# Substitutions in a minibinder against a VapC45 PIN-like domain-containing protein

A phenylalanine on a helix of the target, a VapC45 PIN-like domain-containing protein, met both helices of a 66-residue minibinder. The largely helical site around it combined nonpolar side chains with arginines and histidines. All structures and binding outcomes described here were computed, not measured.

Target sequence: MAEPGGLTFLFDENMPQRLATAMRTHMGERTTHVYDHFGRGGVLDPEVLRVVGENGWFLVSRDRRILRRAPERALIEEFGTGAFFLKDTLDDFCSIARALIHNWPEIKRIARGRERPFVFLIRERGVVRLENRHIR

Starting binder sequence: SNPNDGALLAELERQLDPVQAAIDEQQAKRRRRPSDRINDILILLLIRLARILHAMEEAEARMAAQ

In the starting model, binder helix 1 placed Q27 against target C94 and R30 against target F93. Helix 2 supplied most of the interface, running from D36 and D40 beside target R18, through a nonpolar middle, to H54 beside target H102 and P105. Each candidate was made from, and compared with, the best design up to that point, called the reference. Substitutions always refer to the binder.

## R30F

When it came to R30F, predicted binding to the target got far worse. R30, on helix 1, had rested against target F93, and the candidate had no reliable bound arrangement. Although a second aromatic ring might seem a natural partner, it may have fitted less well than the flexible arginine chain.

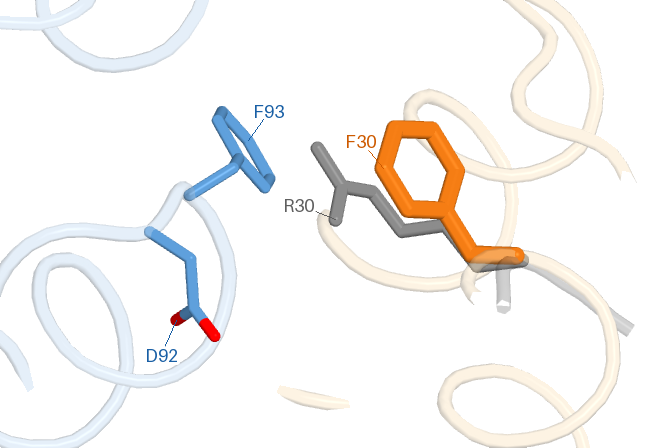
R30F beside target D92 and F93, with the old side chain gray, the new one orange and target residues blue. Dashes in these pictures mark polar contacts in a single prediction; the text follows the consensus of the predictions, so the two can differ.

## R30L+L46M

Relative to the reference, R30L+L46M was predicted to strongly disfavor complex formation. The substitutions altered the helix 1 contact with target F93 and the helix 2 contact with target A97 and R98. Both new side chains were nonpolar, yet the binder could not be placed with confidence, and their effects were not separable.

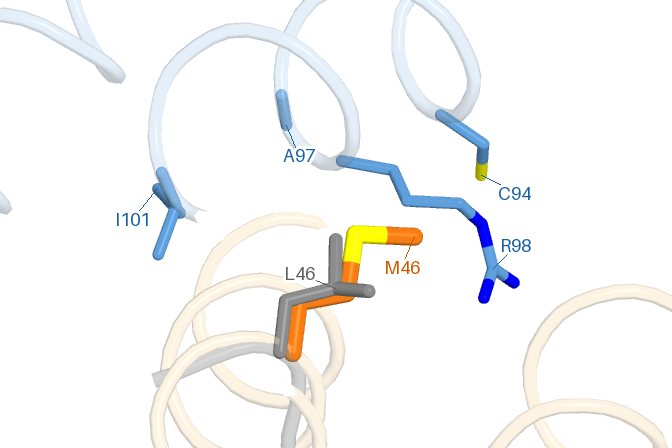
L46M with target C94, A97, R98 and I101.

## R30I+D36Q

With R30I+D36Q, the modelled association deteriorated sharply. D36, at the start of helix 2, had formed a salt bridge with target R18, which neutral glutamine cannot reproduce. No dependable complex emerged, as with the other replacements of R30, so the loss could not be assigned to the missing acid alone.

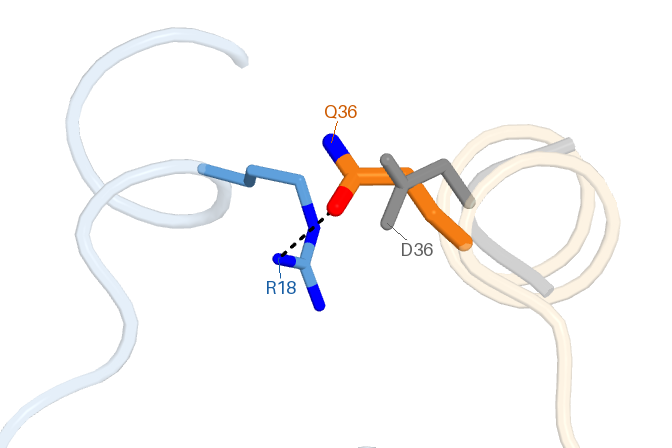
D36Q beside target R18.

## L46Q

For L46Q, predicted binding got worse. L46 had lain in the middle of helix 2 against target A97 and R98. The candidate's position on the target was uncertain, but a polar amide plausibly suited the alanine methyl group and the arginine's hydrocarbon stem less well than leucine did.

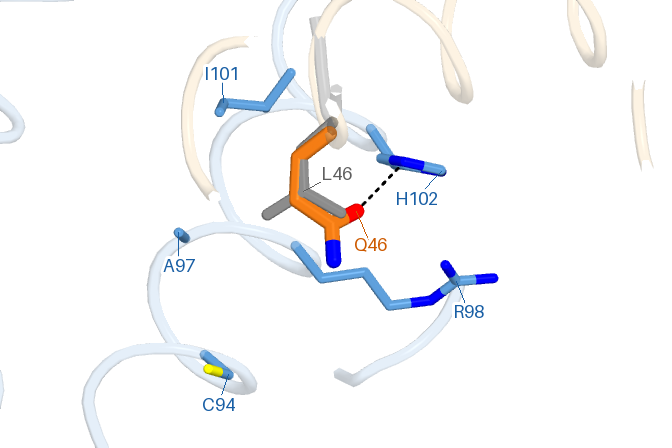
L46Q among target C94, A97, R98, I101 and H102.

## Q26N+I47R

Compared with the reference, Q26N+I47R was expected to make complex formation much less favorable. Q26, on helix 1, had no persistent target contact, whereas I47, on helix 2, sat against target M27 and I101. A charge in that nonpolar patch was the likelier cause, although it was not tested alone and the complex was poorly defined.

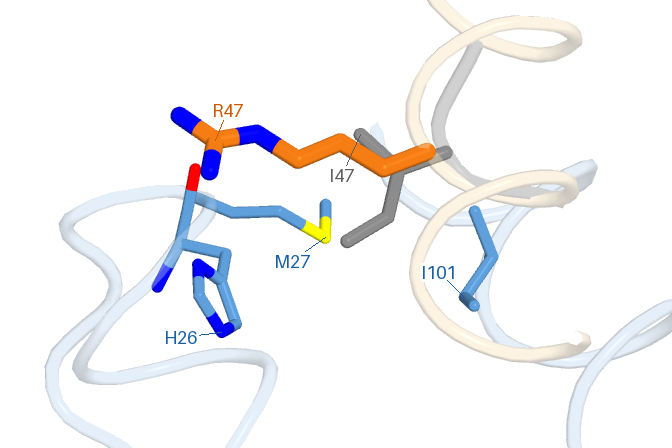
I47R superimposed on the reference pose, with target H26, M27 and I101.

## L42K+I43K

With L42K+I43K, the computed association weakened greatly. On helix 2, L42 had contacted target C94, and I43 had nestled among target L19, A22 and F93. No convincing binding mode remained, consistent with the cost of stripping water from charged lysines to set them against a nonpolar surface.

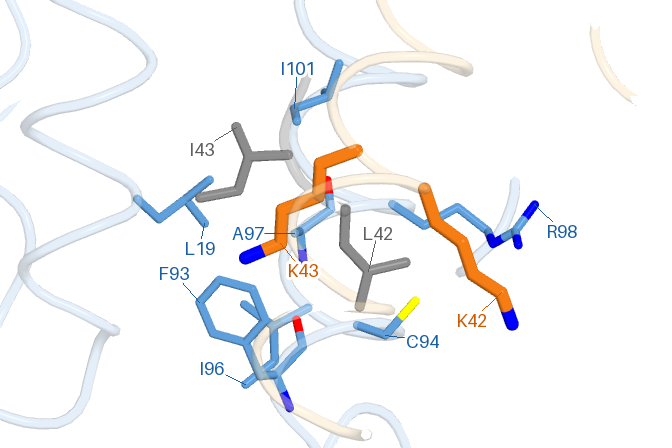
L42K+I43K superimposed on the reference pose, near target L19, F93, C94 and A97.

## L42F

In the case of L42F, predicted binding became far worse. The substitution kept a nonpolar side chain at the position facing target C94, but the binder's placement became unreliable. Hydrophobicity alone appeared insufficient here, perhaps because the rigid ring needed more room than leucine.

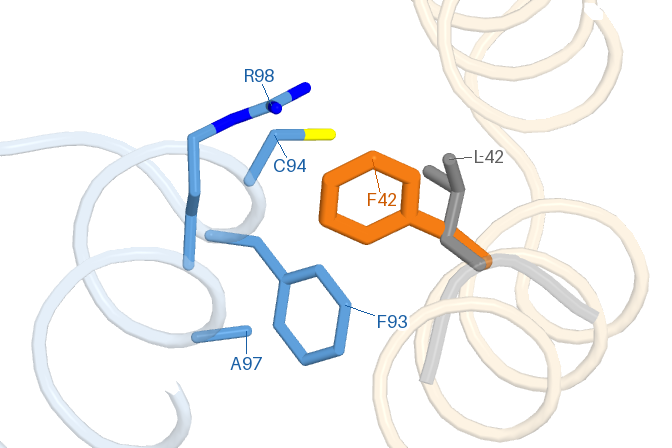
L42F with target F93, C94, A97 and R98.

## N39I+L53W

Relative to the reference, N39I+L53W was predicted to favor complex formation, and this candidate replaced the starting design as the reference. On helix 2, I39 kept the asparagine's contact with target F93 and added target R18. L53 had only grazed target H102, whereas W53 lay against both target H102 and R125, partners well suited to a broad aromatic ring.

The binder also shifted. Its E13 paired with target R98, Q20 replaced Q27 against target C94, and R33 approached the like-charged target R18. Binder D40 lost its salt bridge to target R18, and I43 left target L19. Neither substitution could be credited alone.

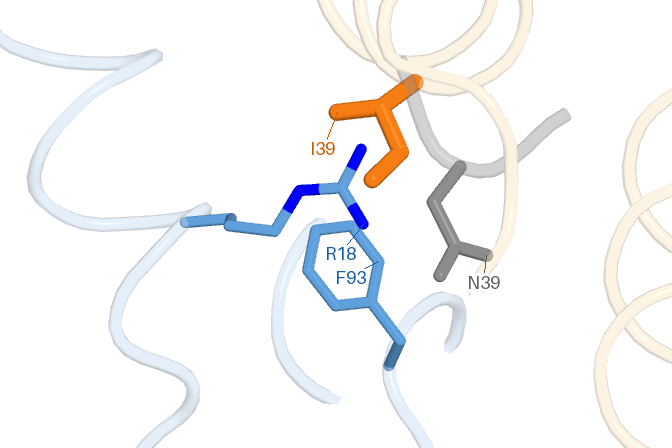
N39I beside target R18 and F93.

## E13L+I47Q

With E13L+I47Q, the modelled association deteriorated severely. E13, on helix 1, had formed salt bridges with target R98 and R125, while I47 had touched target H26 and M27. The candidate gave no trustworthy complex, which could reflect the lost charge pairing, the polar group at position 47, or both.

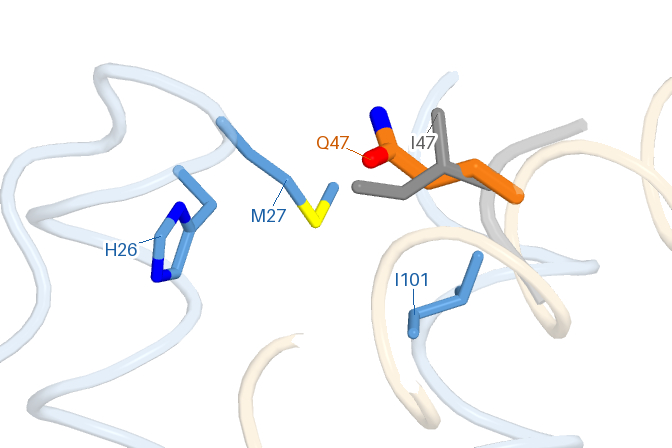
I47Q with target H26, M27 and I101.

## W53D

When it came to W53D, predicted binding got much worse. The tryptophan had covered target H102 and R125, and without it the bound arrangement was uncertain. Aspartate could in principle pair with arginine, so the result suggested that reach and contact surface mattered more here than opposite charge.

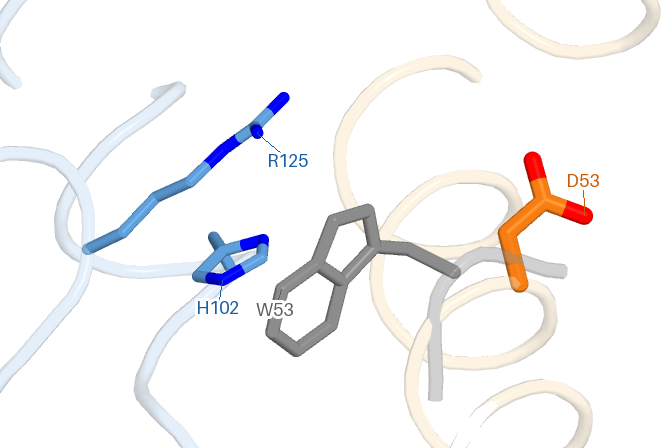
W53D superimposed on the reference pose, with target H102 and R125.

## S35D+D36R

Against the reference, S35D+D36R was predicted to strongly disfavor complex formation. Binder S35, in the loop, had made a backbone hydrogen bond to target R18, and D36 a salt bridge to the same residue. No reliable placement was found. The new arginine probably repelled target R18, and an acid one position earlier apparently did not compensate.

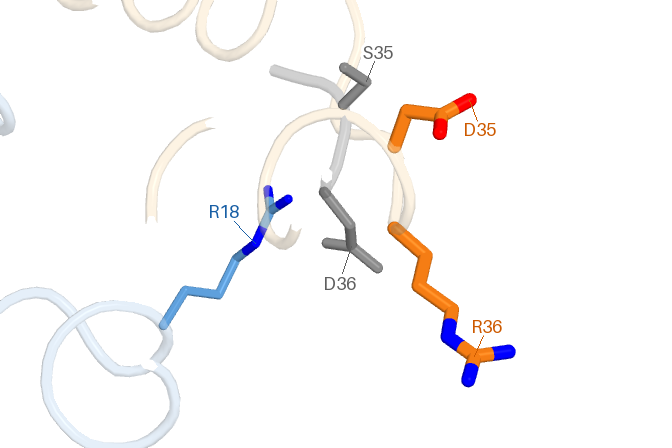
S35D+D36R superimposed on the reference pose, beside target R18.

## L42F+H54M

With L42F+H54M, the computed association declined steeply. F42 touched target F93 and C94 as leucine had. M54, late in helix 2, met target P105 but lacked the histidine's hydrogen bond to the backbone of target H102.

The binder moved, bringing L16 and Q20 to target R98 and D36 against target R18. Meanwhile, I39 and R33 left that arginine, and D40 lost a hydrogen bond to target H26. Because L42F had been harmful alone, the cost of H54M remained unknown.

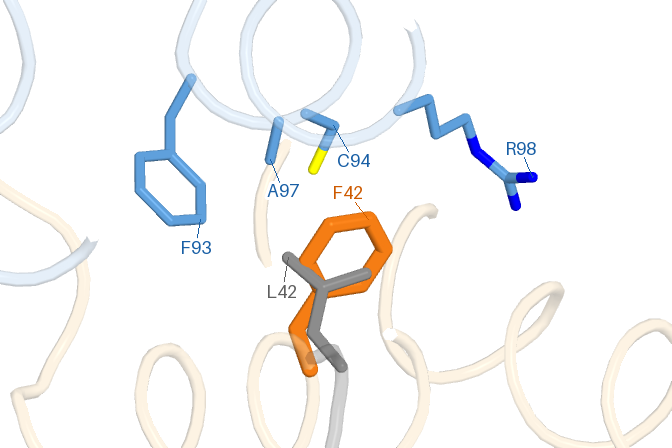
L42F among target F93, C94, A97 and R98.

## I39W+L46Q

For I39W+L46Q, predicted binding got far worse. I39 had contacted target R18 and F93, and L46 had contacted target A97, R98 and I101. The new contacts could not be established. Glutamine had already been unfavorable at position 46, and the bulk of tryptophan at position 39 may have added crowding.

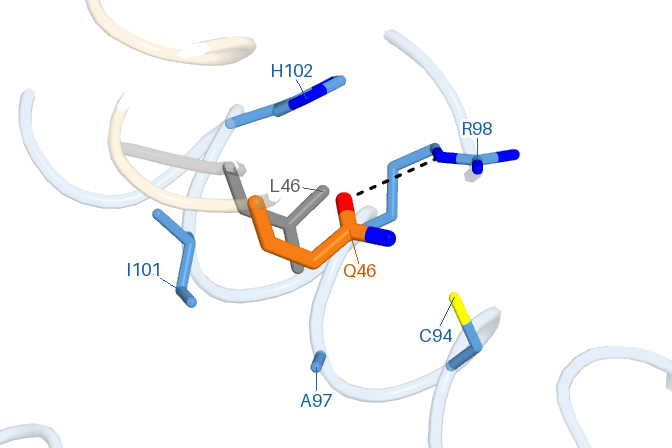
L46Q with target C94, A97, R98, I101 and H102.

## L49E

Relative to the reference, L49E was predicted to favor complex formation, and it was carried forward. L49, on helix 2, had made no lasting target contact, whereas glutamate formed a salt bridge with target R98. The gain plausibly came from giving that arginine a partner on the main binding helix.

Binder E13 gave up its own bridge to target R98, Q27 replaced Q20 at target C94, and I43 gained contact with target F93. Binder D40 again paired with target R18, while R33 moved away from it.

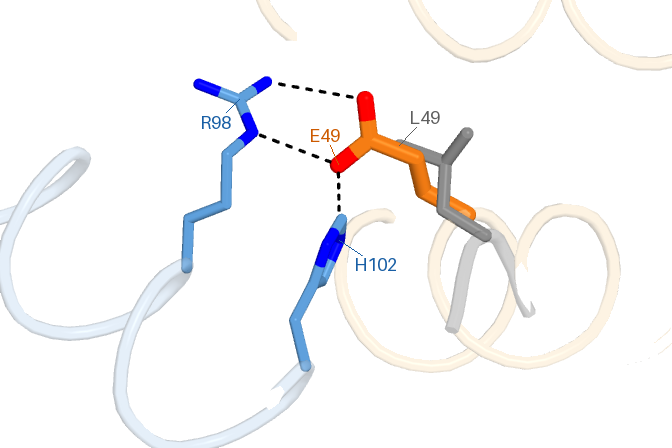
L49E beside target R98 and H102.

## A50G

With A50G, the modelled association seemed to hold, and the reference was kept. A50, on helix 2, had rested on target I101, which glycine scarcely reached. Binder L46 and I47 also lost some packing, while I43 gained target R18 and R51 hydrogen-bonded to the backbone of target H26. These changes may have offset one another.

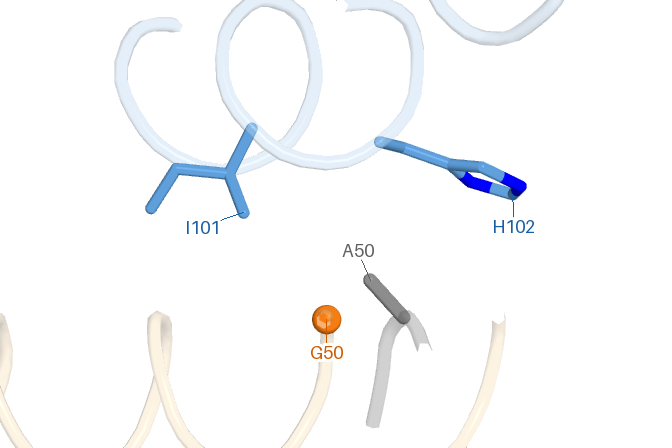
A50G with target I101 and H102.

## L44V

As for L44V, predicted binding stayed about where it was, and leucine was retained. Both side chains reached target H26 from helix 2, suggesting that a smaller nonpolar group sufficed for this contact.

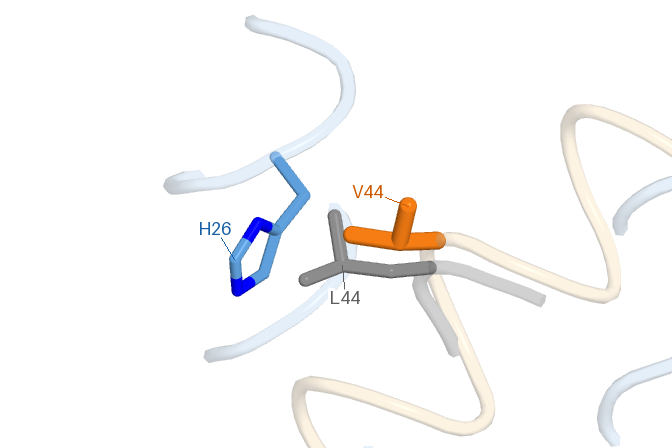
L44V beside target H26.

## I39N+L46Y

Compared with the reference, I39N+L46Y was expected to favor complex formation, and both substitutions were carried forward. The restored N39 kept contact with target F93 but not target R18. Y46 lay across target C94, A97 and R98, without the leucine's contact with target I101. Binder R30 gained target C94, and I47 left target H26.

Tyrosine may have offered a broad packing face that glutamine lacked at position 46, although its contribution was not isolated from the reversion at position 39.

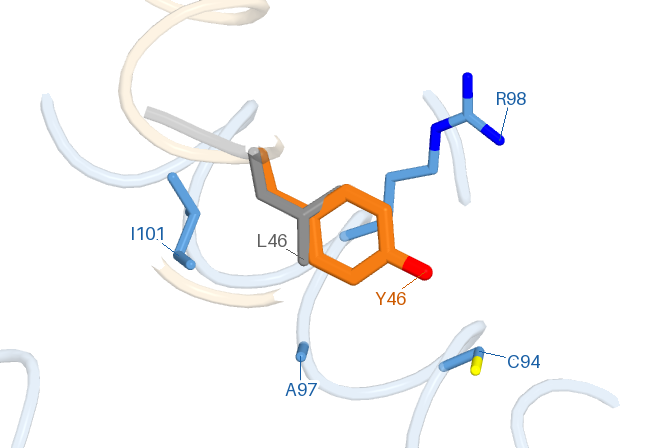
L46Y among target C94, A97, R98 and I101.

## Q27E+W53Y

With Q27E+W53Y, the computed association seemed to hold, and neither substitution was adopted. E27, on helix 1, preserved the contact with target C94 and added a salt bridge to target R98. Y53 met target H102 as tryptophan had. The added bridge may have been redundant with that of binder E49, or the two substitutions may have had opposing effects.

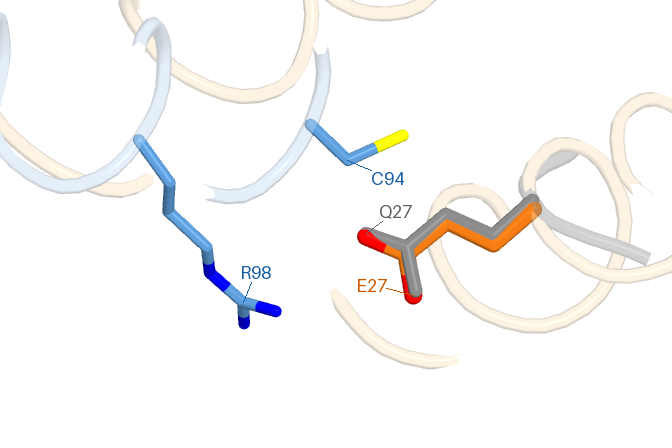
Q27E with target C94 and R98.

## D17V

When it came to D17V, predicted binding was essentially unchanged, and the reference stood. Neither aspartate nor valine made a sustained target contact from this helix 1 position, which probably explained the tolerance of such different chemistry.

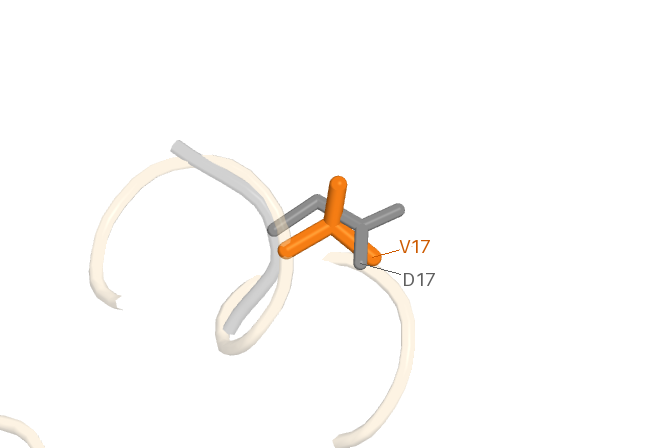
D17V, with no target residue near enough to be drawn.

## The L46Y+L49E+L53W design

The best design overall was the one obtained with I39N+L46Y. Because position 39 had returned to asparagine, it differed from the start only by L46Y+L49E+L53W. Its predicted binding was far better than that of the starting design, and its interface was modelled with confidence.

Final binder sequence: SNPNDGALLAELERQLDPVQAAIDEQQAKRRRRPSDRINDILILLYIREARIWHAMEEAEARMAAQ

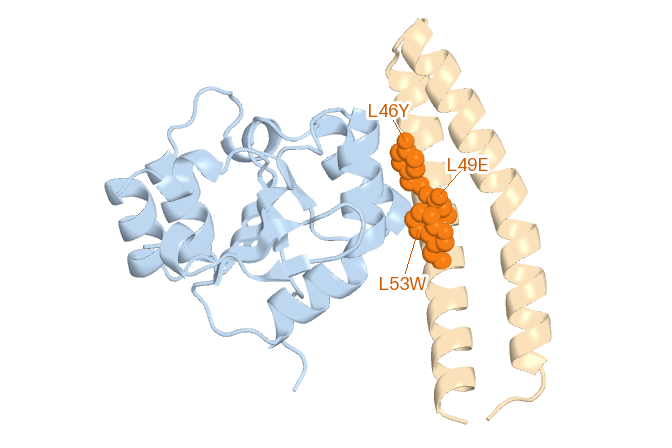
The final complex, with the target pale blue, the binder pale orange and side chains that differ from the start as orange spheres.

## What the predictions favored

The predictions favored a helix with a nonpolar center and acids facing the target's arginines. In the center, binder I43 met target L19, A22 and F93, and binder I47 met target M27 and I101. Around them, D36 and D40 paired with target R18, E49 with target R98, and E57 with target R125. Of these acids, only E49 was tested alone.

Aromatic side chains suited position 46, over target C94, A97 and R98, and position 53, where tryptophan or tyrosine met target H102, although each was introduced alongside another substitution. The best design also retained binder R30 and N39 against target F93, leucine at position 42, and the hydrogen bond from H54 to the target backbone. Positions 44 and 50 tolerated smaller residues, and position 17 accepted valine.

Single substitutions argued against phenylalanine at binder positions 30 and 42, glutamine at 46 and aspartate at 53. Less directly, paired substitutions suggested that predicted binding suffered from charged or polar residues at positions 42, 43 and 47, and from a positive charge facing target R18.